Side chains at the interface of a nanobody and a JAB domain protein

The target is a JAB domain-containing protein from the TACK group, or possibly one domain of it: MKVSMGRMLLEAMLGLAREQHPHEVVLLLRGRTKGDTVRVEDFLVPPLAVGGSGFAEFPLHMLPIDFSIVGTAHSHPSGVLRPSVGDLNHFYGRIMILLAHPYTLTKAAAFNARGERLPIEVRD

The starting binder is a nanobody of 116 residues: QVQLQESGGGLVQAGGSLRLSCAASGNTVSNLPMGWYRQAPGKEREFVAGIFGGGTFYADSVKGRFTISRDNAKNTVYLQMNSLKPEDTAVYYCAAEDGILDETYWGQGTQVTVSS

Structure prediction before any mutation:
Amino acid sequence: MKVSMGRMLLEAMLGLAREQHPHEVVLLLRGRTKGDTVRVEDFLVPPLAVGGSGFAEFPLHMLPIDFSIVGTAHSHPSGVLRPSVGDLNHFYGRIMILLAHPYTLTKAAAFNARGERLPIEVRD
Amino acid sequence: QVQLQESGGGLVQAGGSLRLSCAASGNTVSNLPMGWYRQAPGKEREFVAGIFGGGTFYADSVKGRFTISRDNAKNTVYLQMNSLKPEDTAVYYCAAEDGILDETYWGQGTQVTVSS
Repeated sequence: MKVSMGRMLLEAMLGLAREQHPHEVVLLLRGRTKGDTVRVEDFLVPPLAVGGSGFAEFPLHMLPIDFSIVGTAHSHPSGVLRPSVGDLNHFYGRIMILLAHPYTLTKAAAFNARGERLPIEVRD
Repeated sequence: QVQLQESGGGLVQAGGSLRLSCAASGNTVSNLPMGWYRQAPGKEREFVAGIFGGGTFYADSVKGRFTISRDNAKNTVYLQMNSLKPEDTAVYYCAAEDGILDETYWGQGTQVTVSS
């Protein structure tokens, strides 16, 4: 399984994480699965993700059923580009994208529910 | 399908300002992520600024100096460039992303030259 997304969309996610630093940002990812590829087409900033709350405290169980949501993204102000056990226990959808300080393109990574890294193809 | 036309480039002295415009036309262009990239001679194209979902996003090198905006009635995106520096010299490209069609559309570019 691999992830595909546009360059400008990824830059927007990294920019939001940068604006919120050192607070965590949490995003819902919209898209579709085509074959072995999860294509991220859009993101949402959920109204419950207010500054000071981390990803592990985000109420995923309160989300409506929305088949266009393919996963989540959140930021790691620590700079660690690996999911914690808490992140994996809070996994939602097909993919999890981490955005780690200093929020450059090389500091974005995608993971499956088992914490295995997935390739991201960035379209430019 | 989507055509992008930049305008507003030119020669300006350091500390000066320019406003770039990107007019979008074609089948459908409303509410796409749109923005600006630039490419200096001998360098890779780099992201400058974007606008999507009511939000704006900037590369660190231009934050506080450049402002992106959108006039949906005219299908036009603007880049106001203030406090220009010689390192801002580049060809500036407008881009629009269509994630549903898996396509990125590019303009032909407009030259911005900042002299010291």

The site centres on a helical stretch of the target from Arg7 to Glu19, with hydrophobic Met8, Leu9 and Ala12 toward its beginning and charged Arg18 and Glu19 at its far end. Target strands add Arg39, Glu41, Phe43 and Arg123. The starting binder meets the helix through its framework, CDR2 and CDR3, and CDR3 also reaches the strands. Numbering is sequential along each chain and follows no antibody scheme.

All structures and outcomes here are computed predictions, and none has been checked by experiment. Each design mutates the binder and is compared with the parent sequence, meaning the best one so far.

Design 1, Pro33→Ile in CDR1, scores far below the parent sequence. The proline only grazes target Met8, and with isoleucine the binder cannot be placed reliably on the target. So slight an original contact does not explain the loss.

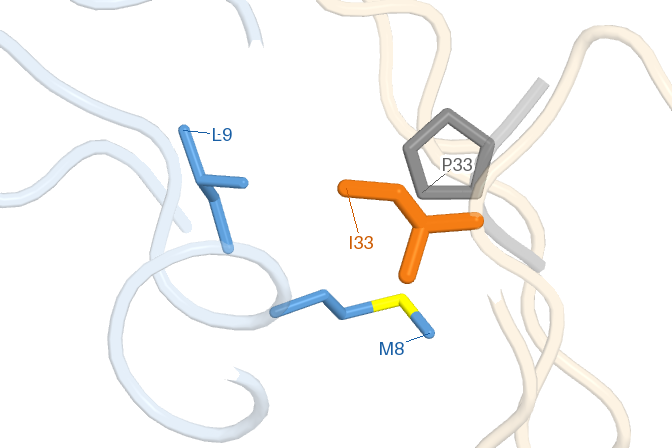
Pro33→Ile beside target Met8 and Leu9, with the old side chain in gray, the new one in orange and target residues in blue. Throughout, dashed lines are the polar contacts of just the one model drawn; the text follows the consensus of the predictions, so the two can differ.

Design 2 makes Glu97→Gln in CDR3, and predicted affinity falls sharply. Glu97 lies against target Gly6 and Met8 and hydrogen-bonds to the backbone of target Arg7, Met8 and Leu9. The first turn of a helix exposes backbone NH groups that suit a negative charge. Glutamine is similar in shape but neutral, and it yields no dependable complex, which suggests that the charge matters.

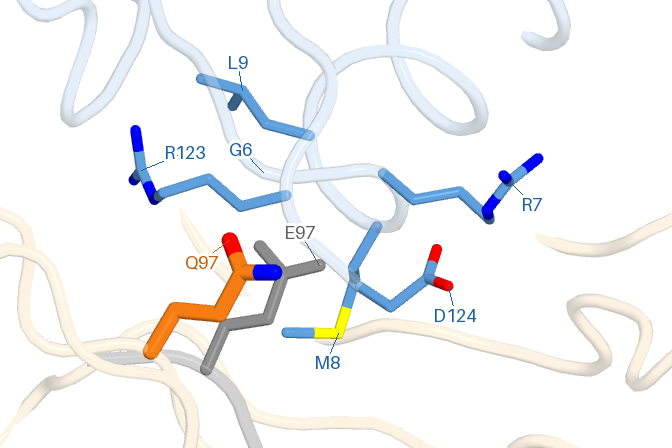
Glu97→Gln with target Gly6, Arg7, Met8 and Leu9.

Design 3, Asp102→Tyr in CDR3, scores about level with the parent sequence and is not kept. Aspartate forms salt bridges with target Arg39 and Arg123. Tyrosine gives these up but still rests against both arginines and also reaches target Ser4 and Met5. The broader packing may compensate for the lost charge pairing, although contacts along the helix shift too.

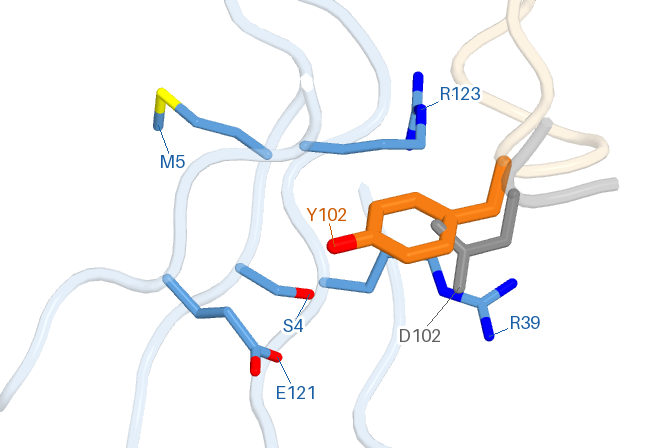
Asp102→Tyr with target Ser4, Met5, Arg39 and Arg123.

Design 4, Phe52→Asp in CDR2, is expected to be a much weaker binder. The phenylalanine ring sits against target Leu9, whereas the variant has no trustworthy binding arrangement. A carboxylate is probably a poor match here, since it would shed water to face a hydrophobic side chain.

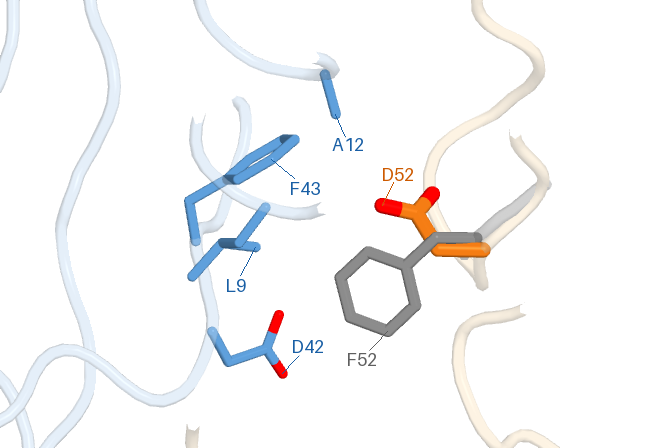
Phe52→Asp laid onto the parent's pose, near target Leu9, Ala12 and Phe43.

Design 5 combines Ile100→Pro + Leu101→Arg in CDR3, and predicted affinity rises. Proline keeps the backbone hydrogen bond that isoleucine makes to target Arg39 and adds packing against target Glu41. Its ring may also help hold the loop in shape. Position 101 has no lasting target contact as either leucine or arginine, but the mutations arrive together, so neither can take the credit alone. Elsewhere, binder Phe57 trades target Leu16 for Met8 and Glu11, while binder Asp60 loses its salt bridge with target Arg18. This design becomes the parent sequence.

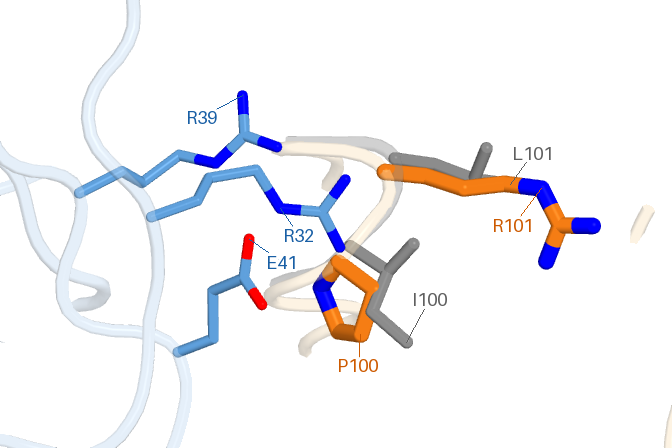
Ile100→Pro + Leu101→Arg with target Arg32, Arg39 and Glu41.

Design 6, Met34→Ile + Phe52→Asp, is predicted to destabilize the complex severely. In the parent, Met34 of CDR1 only brushes target Met8, while Phe52 lies against target Leu9 and Phe43. The variant cannot be positioned with any certainty. Aspartate facing that hydrophobic patch is the likelier cause, given design 4, though a cost at position 34 cannot be excluded.

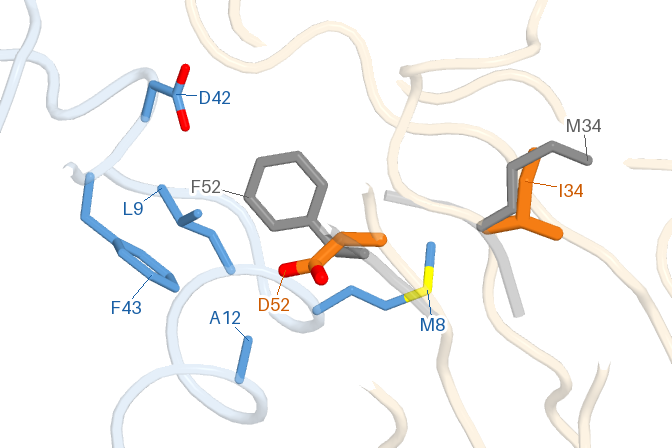
Met34→Ile + Phe52→Asp laid onto the parent's pose, with target Met8, Leu9 and Phe43.

Design 7, Phe52→Ile, scores above the parent sequence and replaces it. The side chain keeps its contact with target Leu9 and exchanges target Phe43 for Met8. Around it, binder Tyr37 gains a hydrogen bond to the backbone of target Met8, binder Asp60 recovers its salt bridge with target Arg18, and binder Phe57 shifts back to target Leu16. Read alongside the aspartate variants, this suggests that position 52 needs to be hydrophobic but need not be aromatic.

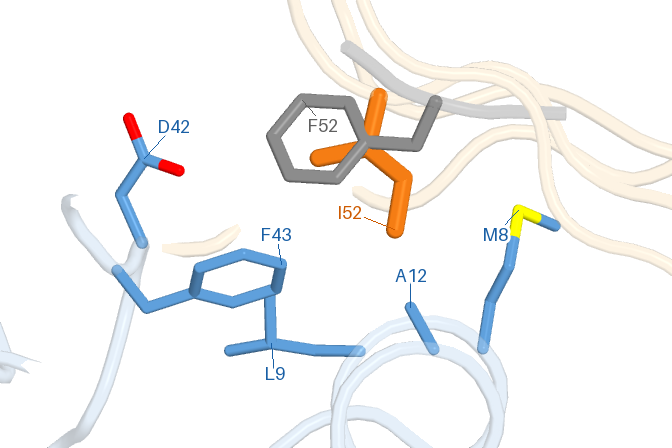
Phe52→Ile with target Met8, Leu9, Ala12 and Phe43.

With Glu97→Gln + Pro100→Ile, design 8 is expected to bind far more weakly. In the parent, Glu97 hydrogen-bonds to the backbone of target Arg7 and Met8, and Pro100 meets target Arg39 and Glu41. No reliable complex emerges for the variant. Glutamine alone is very costly in design 2, so it may account for this result whatever the return to isoleucine adds.

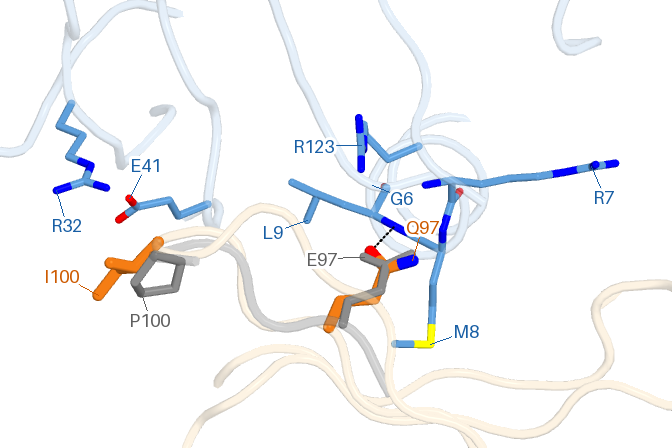
Glu97→Gln + Pro100→Ile with target Arg7, Met8, Arg32 and Glu41.

Design 9 pairs Phe57→Trp + Gly99→Arg, and predicted affinity drops steeply. Phe57 of CDR2 rests on target Ala12, Leu16 and Phe43, while Gly99 of CDR3 lies just within reach of target Arg39, Glu41 and Arg123. Both replacements add bulk, and the second brings a positive charge near two target arginines. Either could be responsible, and the variant's placement is too uncertain to tell.

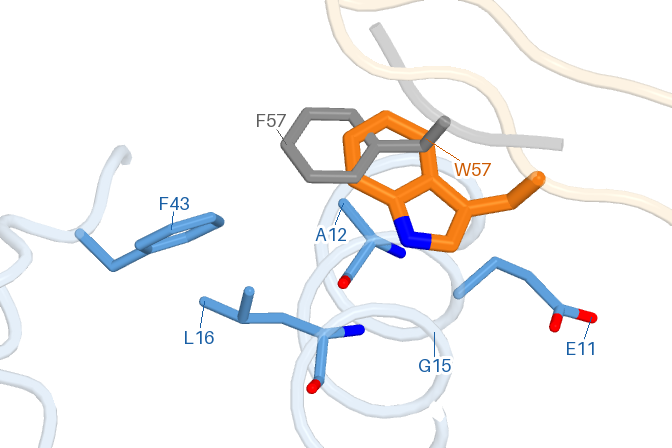
Phe57→Trp with target Glu11, Ala12, Leu16 and Phe43.

Design 10, Thr104→Gln in CDR3, scores far below the parent sequence. The threonine hydrogen-bonds to target Arg123, and with glutamine there is no credible binding geometry. Glutamine can also form hydrogen bonds, but it is longer and more flexible, so the compact, branched shape of threonine may be what fits.

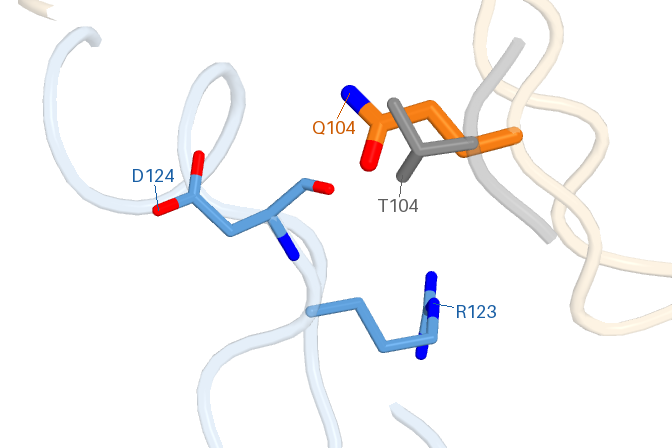
Thr104→Gln beside target Arg123 and Asp124.

Design 11, Met34→Phe, is expected to be a weaker binder. Both side chains make only glancing contact with target Met8, so the contacts do not explain the difference. This position usually points into the nanobody's own core, where a rigid ring might disturb the support for CDR1.

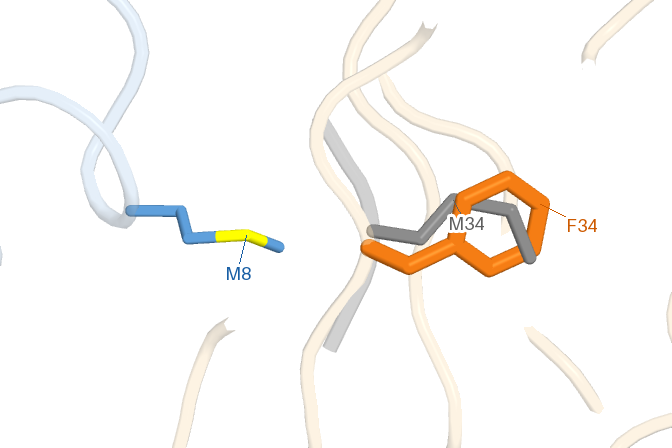
Met34→Phe near target Met8.

Design 12, Gly99→Ala, leaves predicted affinity essentially unchanged. Where glycine hardly meets the target, alanine settles against target Glu41, and binder Tyr37 gains packing on target Met8. There seems to be room for a methyl group but no clear reward for it, and the parent sequence keeps its glycine.

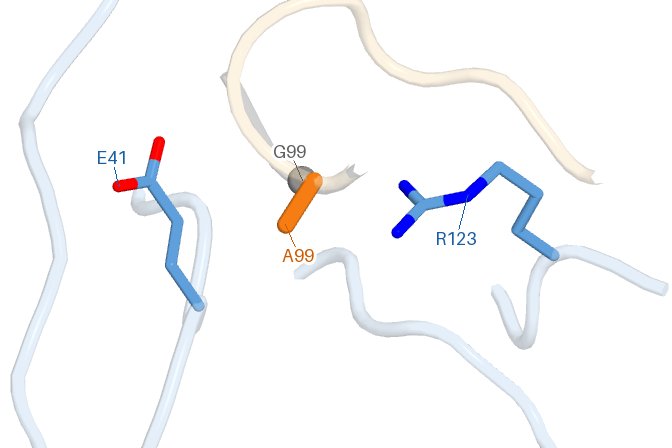
Gly99→Ala with target Glu41 and Arg123.

In design 13, Thr104→Glu is predicted to destabilize the complex greatly. The parent's hydrogen bond to target Arg123 gives way to a model with no settled interface. Glutamate might seem a natural partner for that arginine, but target Asp124 is also close. Since neutral glutamine fares badly too, length or lost branching is a better inference than charge repulsion alone.

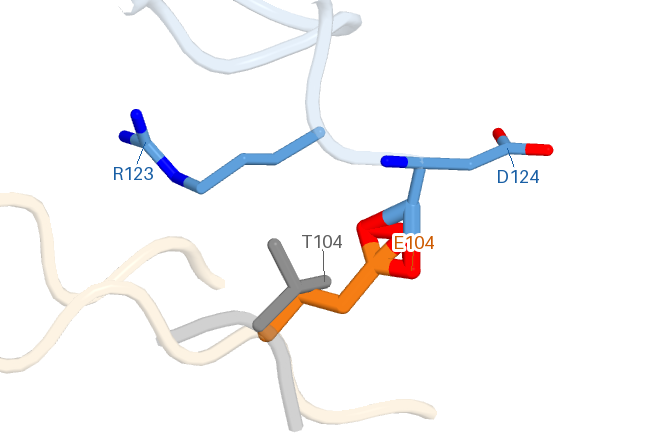
Thr104→Glu beside target Arg123 and Asp124.

Design 14, Tyr58→Glu + Glu97→Arg, scores far below the parent sequence. Tyr58 of CDR2 only skims target Arg18, whereas Glu97 binds the backbone at the start of the target helix. The variant finds no dependable position. A positive charge facing those NH groups is the probable cause, although the effect of Tyr58→Glu is not separated from it.

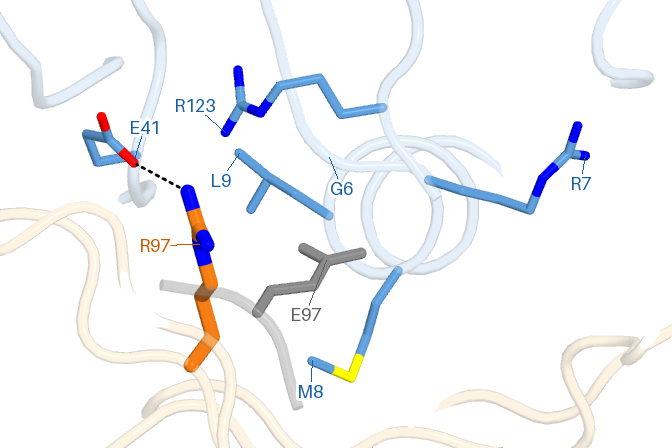
Glu97→Arg with target Gly6, Arg7, Met8 and Leu9.

Design 15 introduces Gly35→Trp in CDR1, and predicted affinity falls a long way. The glycine is in marginal contact with target Met8, and the tryptophan variant cannot be placed convincingly. The large ring probably takes up space needed by that methionine or by neighbouring binder side chains.

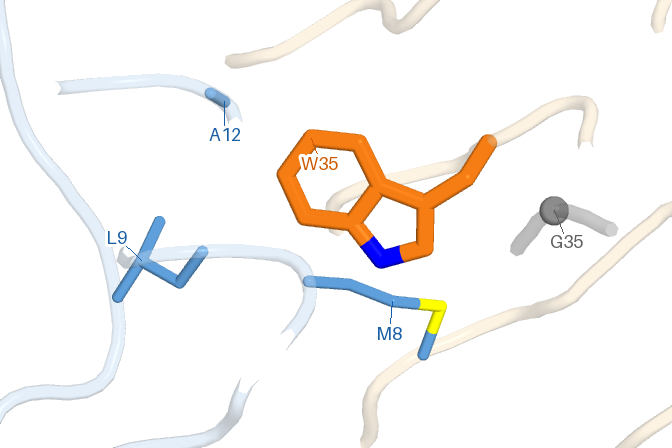
Gly35→Trp with target Met8, Leu9 and Ala12.

Design 16 makes Pro33→Ile on the current parent sequence and is expected to be a stronger binder. Proline scarcely reaches target Met8, but isoleucine lies against both Met8 and Leu9, a hydrophobic match. Binder Tyr37 and Phe47 also close on target Met8, though Tyr37 loses its hydrogen bond there, and binder Ile52 moves from target Met8 and Leu9 to Phe43. This design becomes the parent sequence.

The same mutation scores far below its parent in design 1, so its effect depends on the background, which now differs at positions 52, 100 and 101. One possibility is that the smaller Ile52 makes room for Ile33 where phenylalanine does not, but the CDR3 mutations could also contribute.

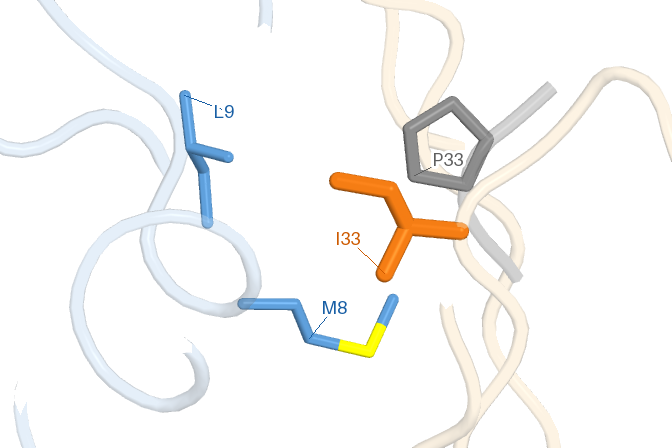
Pro33→Ile with target Met8 and Leu9.

Design 17, Gly99→Lys, brings a large fall in predicted affinity. Glycine lightly touches target Arg39 and Glu41, and with lysine the binding mode is unresolved despite the nearby glutamate. Alanine is tolerated here, while both designs with a long, basic residue fare badly, which points to crowding, repulsion from target Arg39, or both.

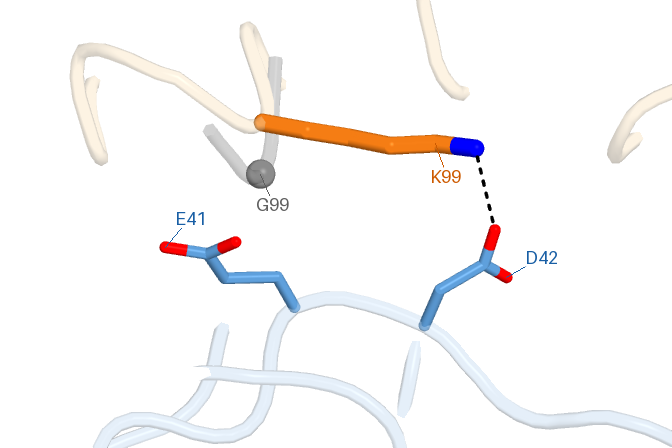
Gly99→Lys near target Glu41 and Asp42.

Design 18, Ile33→Phe + Glu97→Leu, is expected to be a far weaker binder. Ile33 fits against target Met8 and Leu9, and Glu97 hydrogen-bonds to the backbone of the same turn. The variant gives no reliable arrangement. A leucine side chain cannot accept those bonds, in keeping with the other losses at position 97, so this design says little about phenylalanine at 33.

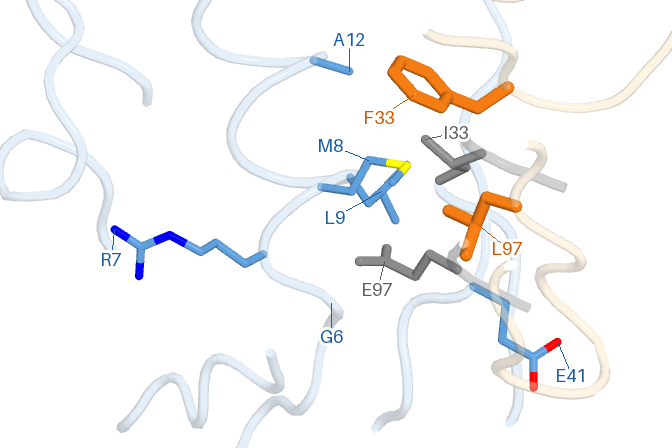
Ile33→Phe + Glu97→Leu with target Arg7, Met8, Leu9 and Ala12.

Design 19, Pro100→Ile + Asp102→Ser, scores far below the parent sequence. Position 100 loses its backbone hydrogen bond to target Arg39 and only grazes target Arg32 and Glu41. Serine hydrogen-bonds to target Arg39 and touches Arg123, but forms neither salt bridge. Tyrosine loses those bridges at no evident cost in design 3, so the inference is that serine is too small to compensate by packing, that the loop suffers without proline, or both.

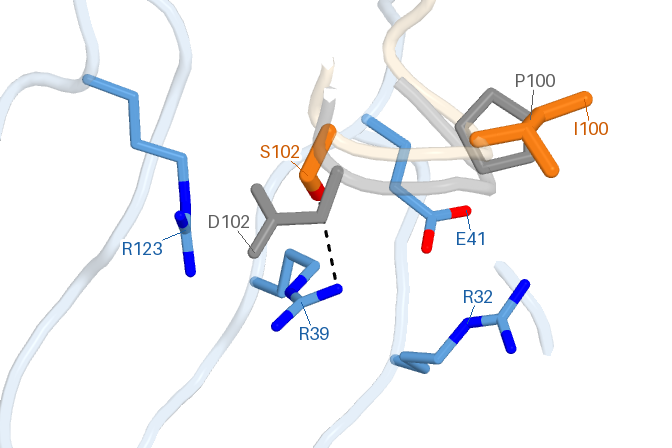
Pro100→Ile + Asp102→Ser with target Arg32, Arg39, Glu41 and Arg123.

The best design overall is design 16, which carries Pro33→Ile + Phe52→Ile + Ile100→Pro + Leu101→Arg. It scores far above the starting binder, and its interface is predicted with moderate confidence.

Its sequence is: QVQLQESGGGLVQAGGSLRLSCAASGNTVSNLIMGWYRQAPGKEREFVAGIIGGGTFYADSVKGRFTISRDNAKNTVYLQMNSLKPEDTAVYYCAAEDGPRDETYWGQGTQVTVSS

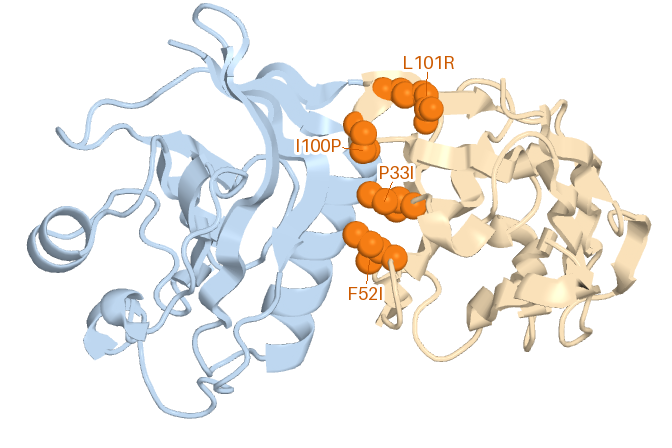
The whole final complex, with the target in pale blue, the binder in pale orange and the side chains that differ from the start as orange spheres.

Against this target, the predictions favor a binder that caps the start of the helix and surrounds its hydrophobic face. Binder Glu97 supplies the cap, bonding to the backbone of target Arg7, Met8 and Leu9, and every design that replaces it scores far lower. Isoleucines at binder positions 33 and 52 cover target Met8, Leu9 and Phe43, with Ile33 favored only once the other three mutations are present. The binder's aromatic Tyr37, Phe47 and Phe57 line the helix, and its Asp60 and Lys63 pair with target Arg18 and Glu19.

On the strand side, the predictions favor binder Pro100 together with Arg101, and threonine at 104. Position 102 can meet target Arg39 and Arg123 with aspartate or, at least in the starting background, tyrosine. The choices to avoid in the binder are aspartate at 52, large rings at 34 or 35, long basic side chains at 99, glutamine or glutamate at 104, and loss of the carboxylate at 97.